# A minibinder against a cytosolic protein from Streptococcus

Target: MTLSTQNIKRQGNKIAKLLPHIEIIQQLSKALLLADNSGADSTVLHHQMKQAFSVIFEMTDQAYQELDQIACKLINCDDKELEVITQHER

Starting design: NEEESESEELKLALKIANVHMNLVRIEKGEPSEVDEMSPEELKEFFETIDIMIEQAKKRGGAMSIYADYLAEMKAKLKKASQ

The two are predicted to dock like this:
């Protein structure tokens, strides 16, 4: 299937929308390193670290899913049907 | 005091991440925390968006698209909260 110019621009816009995921993960990682260097072993820092890693996991998972969809469209692949089938049938 | 300053940077980074993910959920039509926020929490949410807009503008490039998106979402959410 041949990609139109409009389809190429649409995929480019999707990639651009993933840049905030990368930027925010970078900000969180830097802030975590700074907080850890304080040497404080406190309940507050532990809670903040859990929140940060949880958000990083969610953001990387969503970025992976979106990149997979973009790659699939550029390779001319359709994976929407697989999401319905992956439910446990056993 | 350096320890307190480093903790405040982490607090801001967490606020930014939280705002971003709530906007992602809204964009996908998923439940978000915005509907349950107090007026004070919502004020802080919008103030954090303003910080994110300025950061995205300074970054430039494709992040300018994100800055425009943030401004649009802020306007939509403020209108919905009136």
């Amino acid at each position: 299937m041949t990609l139109s110019t409009q389809n190429i621009k649409r995929q480019g816009n999707k990639i651009a929308k993933l840049l905030p995921h990368i930027e925010i993960i970078q900000q969180l990682s830097k802030a975590l390193l700074l907080a850890d260097n304080s040497g404080a072993d406190s309940t507050v820092l532990h809670h903040q670290m859990k929140q940060a890693f949880s958000v990083i996991f969610e953001m990387t998972d969503q970025a992976y899913q979106e990149l997979d969809q973009i790659a699939c469209k550029l390779i001319n692949c359709d994976d929407k049907e697989l999401e319905v089938i992956t439910q446990h049938e056993r | 005091n350096e320890e307190e300053s480093e903790s405040e940077e982490l607090k801001l980074a967490l606020k930014i991440a939280n705002v971003h993910m709530n906007l992602v959920r809204i964009e996908k039509g998923e439940p978000s925390e915005v509907d349950e926020m107090s007026p004070e929490e919502l004020k802080e949410f919008f103030e954090t968006i303003d910080i994110m807009i300025e950061q995205a503008k300074k970054r430039g490039g494709a992040m300018s698209i994100y800055a425009d998106y943030l401004a649009e979402m802020k306007a939509k959410l403020k209108k919905a909260s009136q």

All structures and effects on binding described here come from computation, not from experiment.

## Helix 1 and the flanking helix 3

The first mutant of the starting design is Glu6→Trp/Ile16→Gln/Ala62→Trp. In the binder's helix 1, Glu6 rests on target Leu34 and Ile16 on target Ile24, while Ala62 in helix 3 grazes target Ala16 and Leu19. Predicted binding is weaker, so the starting design remains the template, the best design so far. Trp6 reaches additional target residues (Ala35, Ala40, Leu45 and Gln48), and the other two positions keep their partners. However, binder Leu10 loses target Leu32, and binder Leu14 loses target Gln48 and Ala52. Added bulk may disturb this packing, though no single mutation can be blamed.

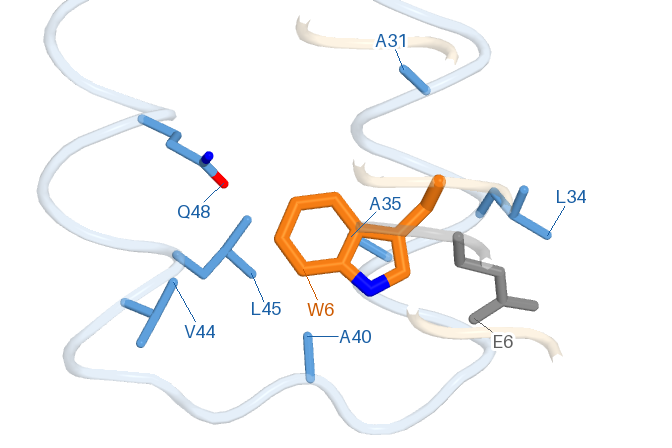
Glu6→Trp near target Leu34, Ala35, Leu45 and Gln48, with the old side chain in gray, the new one in orange and target residues in blue. These views use one predicted model apiece and draw its polar contacts as dashes; the text goes by what most predictions agree on, which may be fewer bonds.

Arg25→Glu reverses the charge of a helix 1 residue that forms a salt bridge with target Glu58. The mutation is expected to hurt greatly. The mutant cannot be placed reliably on the target, probably because an attraction has become a repulsion between carboxylates.

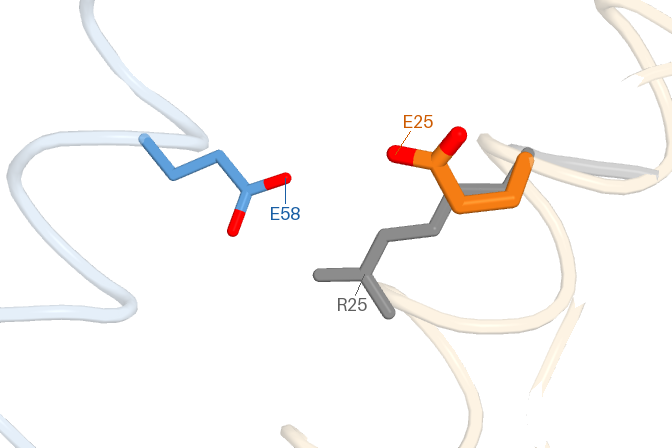
Arg25→Glu, laid onto the template's pose, beside target Glu58.

Tyr69→Arg alters a helix 3 residue with no consistent target contact. This mutant is a poorer predicted binder. Its binding mode is uncertain, and the template's contacts offer no explanation.

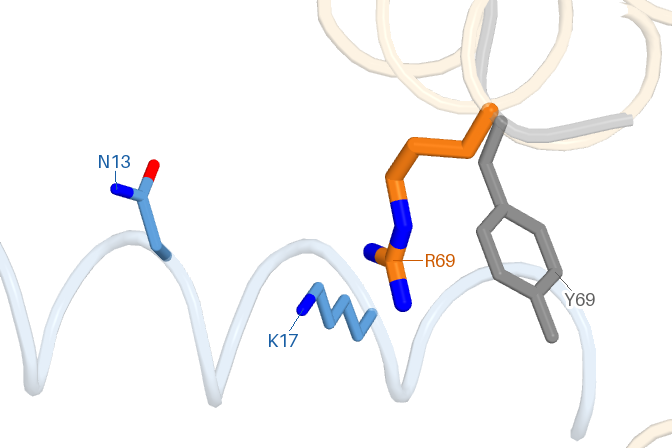
Tyr69→Arg, laid onto the template's pose, near target Asn13 and Lys17.

Met21→Asp replaces a helix 1 side chain that lies against target Glu58 and Met59. Predicted binding is much weaker. No dependable arrangement of the complex emerges. Aspartate likely both gives up methionine's nonpolar packing and brings a negative charge close to target Glu58.

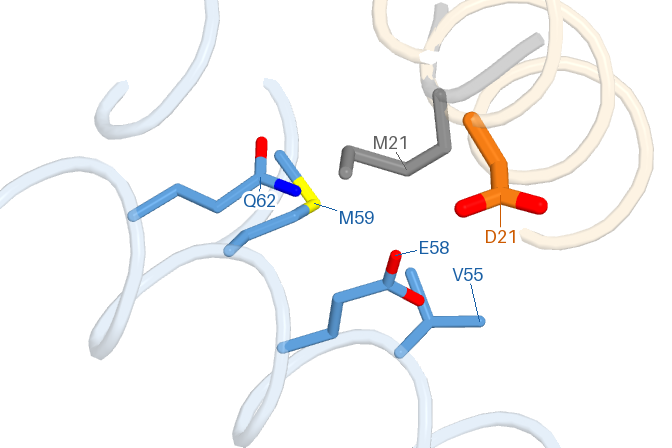
Met21→Asp, laid onto the template's pose, with target Val55, Glu58, Met59 and Gln62.

## The surface around target Gln48

In Leu14→Ile/Ile65→Leu, the original Leu14 sits against target Leu28, Gln48, Gln51 and Ala52, and Ile65 in helix 3 only brushes target Ala16. Predicted binding is essentially unchanged, and the template is kept. Ile14 retains its partners except Leu28, Leu65 makes no lasting contact, and binder Ala17 now meets target Val55. These small losses and gains may cancel.

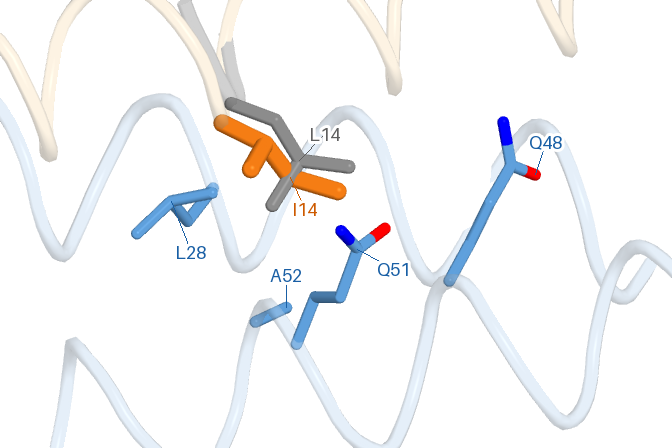
Leu14→Ile among target Leu28, Gln48, Gln51 and Ala52.

Glu6→Pro/Leu14→Ile/Arg59→Lys pairs the same change at position 14 with replacements for Glu6, which touches target Leu34, and Arg59 in helix 2, which forms a salt bridge with target Glu23. Predicted binding is stronger, and this mutant becomes the template. Pro6 lies against target Leu34, Ala35 and Ser38, and Lys59 preserves the salt bridge. Ile14 again gives up Leu28 as binder Ala17 reaches target Val55, and the backbone of binder Ser7 gains a hydrogen bond to target Gln48. Proline is often tolerated near the start of a helix, and its compact ring may suit this largely nonpolar patch, but its contribution is not isolated.

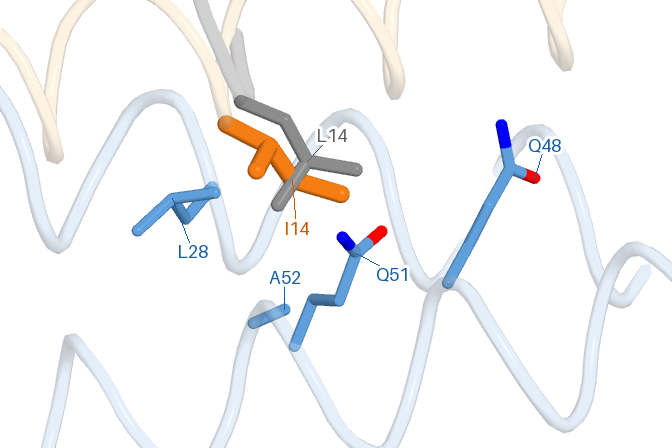
Leu14→Ile in this triple mutant, with target Leu28, Gln48, Gln51 and Ala52.

Lys11→Asp changes a helix 1 residue that only skims target Gln48. The mutation is expected to help and is carried forward. Asp11 forms a hydrogen bond with Gln48, plausibly because its short carboxylate side chain is well placed to accept one from the glutamine amide.

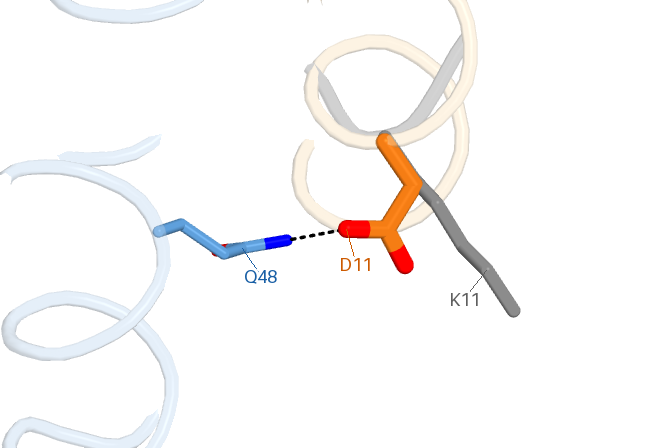
Lys11→Asp beside target Gln48.

## Contacts along the edges

Lys28→Leu/Lys59→Glu/Tyr66→Asn involves all three binder helices. Lys28 hydrogen-bonds to target Gln62, Lys59 pairs with target Glu23, and Tyr66 leans on target Pro20. The result is a poorer predicted binder, which is set aside. Leu28 still touches Gln62 and Asn66 bonds to target Gln27, but Glu59 has no stable partner. The hydrogen bonds from binder Asp11 to target Gln48 and from binder Gln55 to target Gln27 also disappear. Repulsion between Glu59 and target Glu23 is one plausible cause among several.

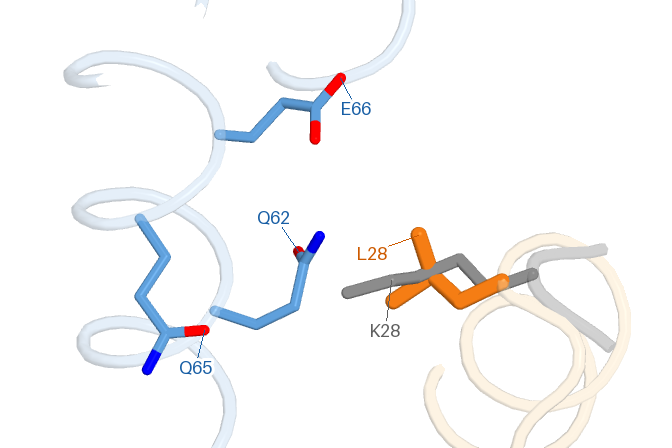
Lys28→Leu near target Gln62, Gln65 and Glu66.

Ile14→Leu/Asp35→Pro reverts Ile14, which contacts target Gln48, Gln51 and Ala52, and alters a loop residue that makes no regular contact. Together the mutations are expected to hurt, and the template stands. Leu14 regains target Leu28 and Pro35 stays clear of the target, but binder Asp11 loses its bond to target Gln48. Leucine may shift the packing around that glutamine, although a loop effect cannot be excluded.

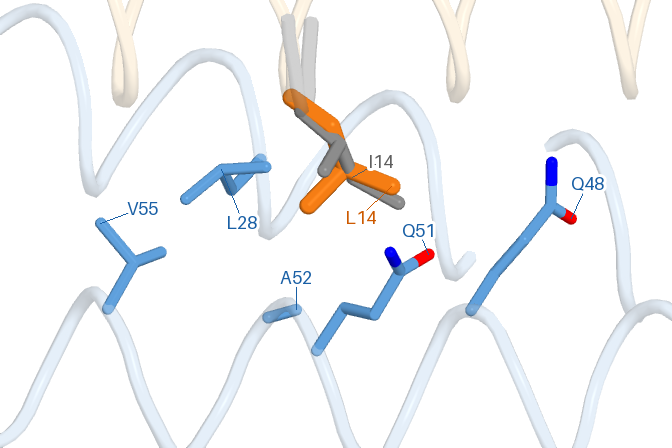
Ile14→Leu with target Leu28, Gln48, Gln51, Ala52 and Val55.

Ala62→Ser adds a hydroxyl to a helix 3 residue in marginal contact with target Leu19. It makes little difference to predicted binding and is not adopted. Ser62 is just as peripheral, which probably explains the tolerance.

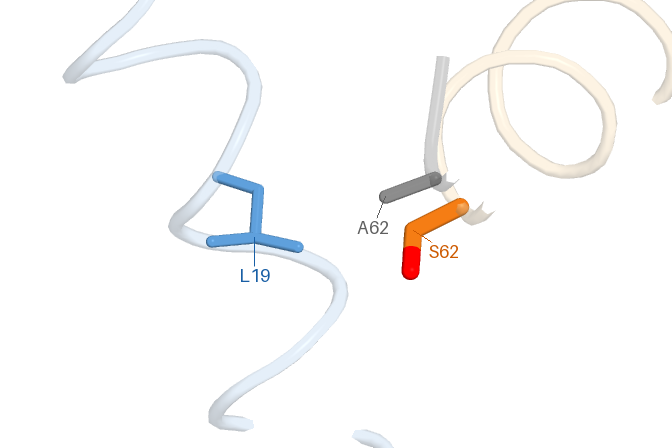
Ala62→Ser near target Leu19.

## The central face of helix 1

Asp11→Arg replaces the residue that hydrogen-bonds to target Gln48. Predicted binding is weaker. Arg11 only grazes Gln48, and binder Ser7 also loses its backbone and side-chain bonds to that residue. As with the earlier lysine, a long basic side chain seems less suited than aspartate to this polar cluster.

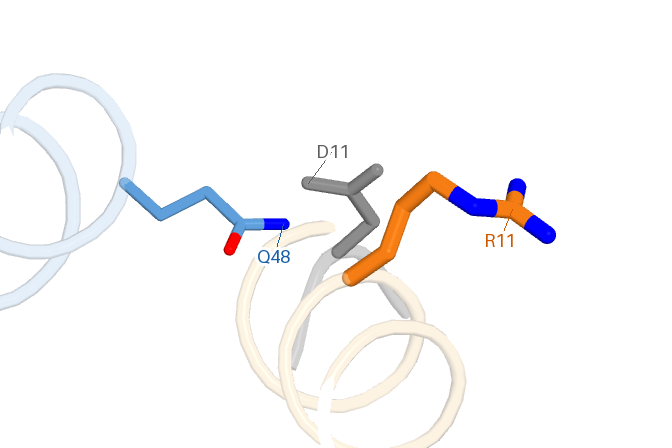
Asp11→Arg beside target Gln48.

Asn18→Ala shortens a side chain that makes only slight contact with target Val55. The mutant is a far poorer predicted binder. Ala18 has no persistent contact, and distant interactions vanish: binder Asp11 with target Gln48, binder Gln55 with target Gln27, and binder Lys59 with target Glu23. Binder Tyr66 instead engages target Gln27 and the backbone of target Glu23. This pattern suggests a shift of the whole binder, which the local contact alone does not explain.

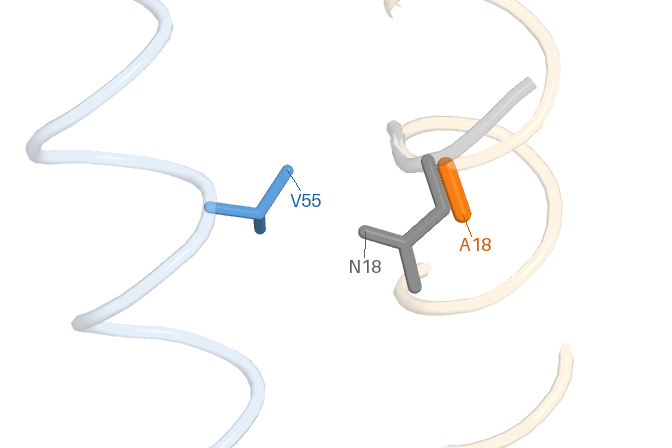
Asn18→Ala near target Val55.

Leu10→Gln puts a polar amide in place of a leucine nestled against target Ala31, Leu32 and Gln48. This is expected to hurt severely. The mutant's position on the target becomes uncertain. Leu10 probably acts as a hydrophobic anchor, in a spot where burying an amide is costly.

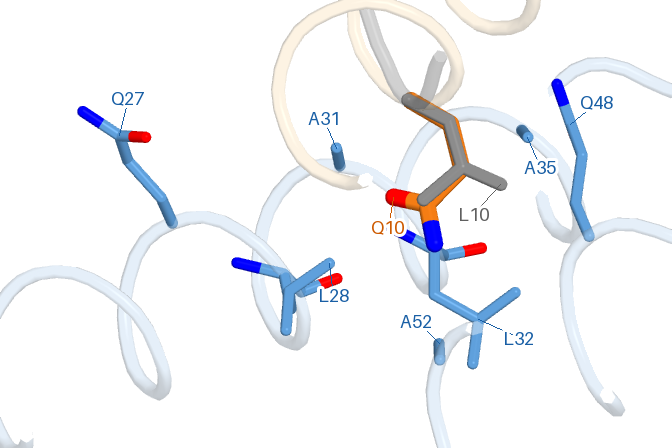
Leu10→Gln, with target residues including Leu28, Ala31, Leu32 and Gln48.

## Helix 1 with helix 3 and the loop

In Glu9→Leu/Ile14→Leu/Met63→Leu, the template's Glu9 brushes target Ala31 and Leu34, Ile14 contacts target Gln48, Gln51 and Ala52, and Met63 in helix 3 lies on target Pro20 and Glu23. Predicted binding is far weaker, and none of the mutations is kept. Leu9 remains peripheral and Leu14 recovers target Leu28, while Leu63 leaves its partners for target Gln27. Binder Asp11, Ala17 and Met21 lose target Gln48, Val55 and Glu58, respectively. The branched Leu63 may seat helix 3 differently, and the Asp11 bond again goes missing alongside Leu14, but the effects cannot be separated.

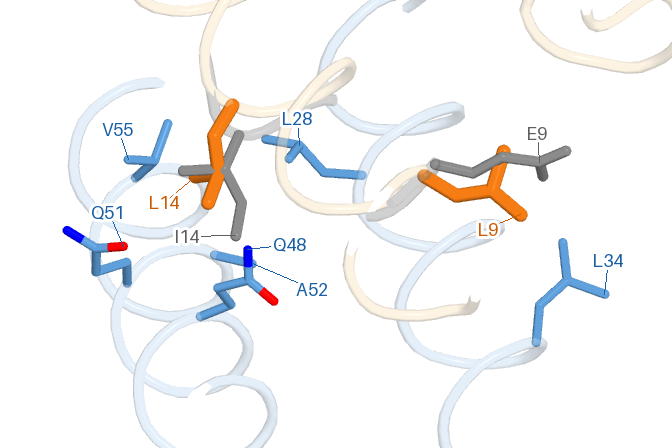
Ile14→Leu and Glu9→Leu, with target residues including Leu28, Leu34, Gln48 and Ala52.

Asp35→Pro/Tyr69→Arg combines two previously tried mutations, in the loop and helix 3, at residues that lack consistent target contacts. This mutant is a better predicted binder and becomes the template. Arg69 now lies against target Lys17, presumably through its aliphatic portion, since both are positively charged. Pro35 still makes no regular contact but may stiffen the loop. Each mutation appeared earlier in a poorer predicted binder, Tyr69→Arg on its own, so the gain seems to depend on the pairing or on the changed template. The contacts do not settle which.

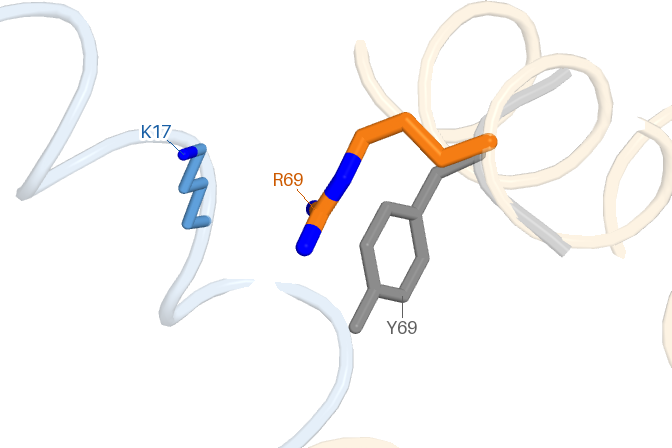
Tyr69→Arg beside target Lys17.

Asn18→Phe/His20→Asn changes two helix 1 residues. Asn18 skims target Val55, while His20 touches target His21 and Ile24 and hydrogen-bonds to His21. Predicted binding stays about level, and the template is retained. Phe18 still only skims Val55, and Asn20 keeps Ile24 but loses His21. Binder Leu10 gains target Ala35, and binder Met21 loses target Met59 while its backbone bonds to target Gln62. Gains and losses may offset each other. Position 18 apparently accepts a large ring in this setting, although alanine fared badly.

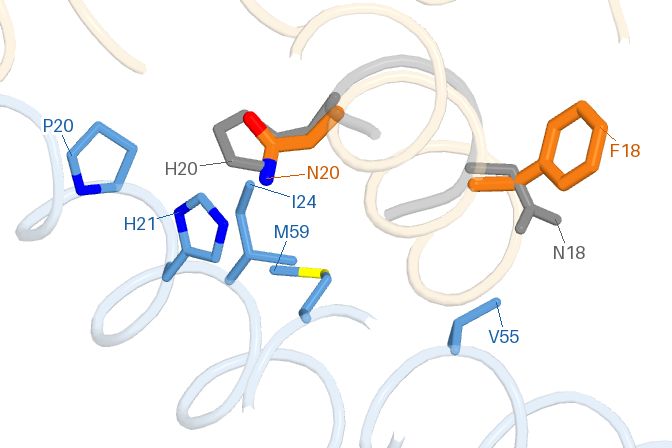
His20→Asn and Asn18→Phe, with target Pro20, His21, Ile24, Val55 and Met59.

## The complete interface

The best design overall carries Glu6→Pro/Lys11→Asp/Leu14→Ile/Asp35→Pro/Arg59→Lys/Tyr69→Arg. It is a far better predicted binder than the starting design, and its interface is modelled with confidence.

Final design: NEEESPSEELDLAIKIANVHMNLVRIEKGEPSEVPEMSPEELKEFFETIDIMIEQAKKKGGAMSIYADRLAEMKAKLKKASQ

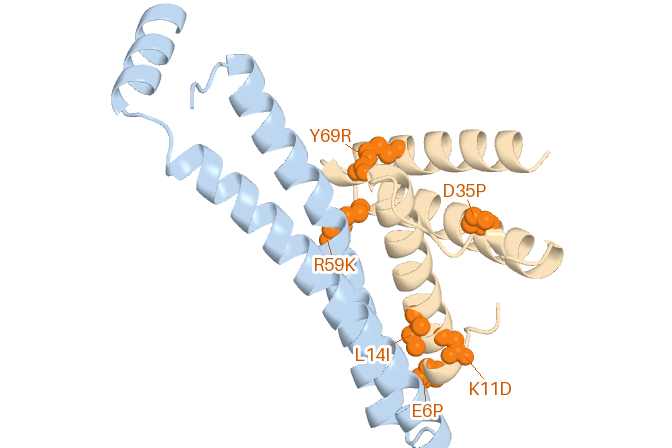
The final complex, with the target in pale blue, the binder in pale orange and the side chains that differ from the start as orange spheres.

The predictions favor a binder whose helix 1 lays a nonpolar stripe along the target's helices. The clearest needs are a hydrophobic residue at position 10, against target Ala31 and Leu32, and at position 21, against target Met59. Leucine and methionine serve there, whereas Gln10 and Asp21 are strongly disfavored. Pro6, Ala13, Ile14, Ile16 and Ala17 complete the stripe, though none was tested alone.

Around the stripe, the predictions favor matched polar partners. Target Gln48 is best served by binder Asp11 together with Ser7, rather than by lysine or arginine at position 11. Target Glu58 calls for a positive charge at binder position 25, and target Glu23 pairs with lysine or arginine at position 59, so acids are best avoided at both. In helix 3, Met63 and Tyr66 cover target Pro20, and Arg69 is favored in the final background, alongside Pro35. Alanine at position 18 is disfavored despite that position's slight contact. Extra contacts from a bulky residue such as Trp6 do not ensure stronger predicted binding when neighboring packing is lost.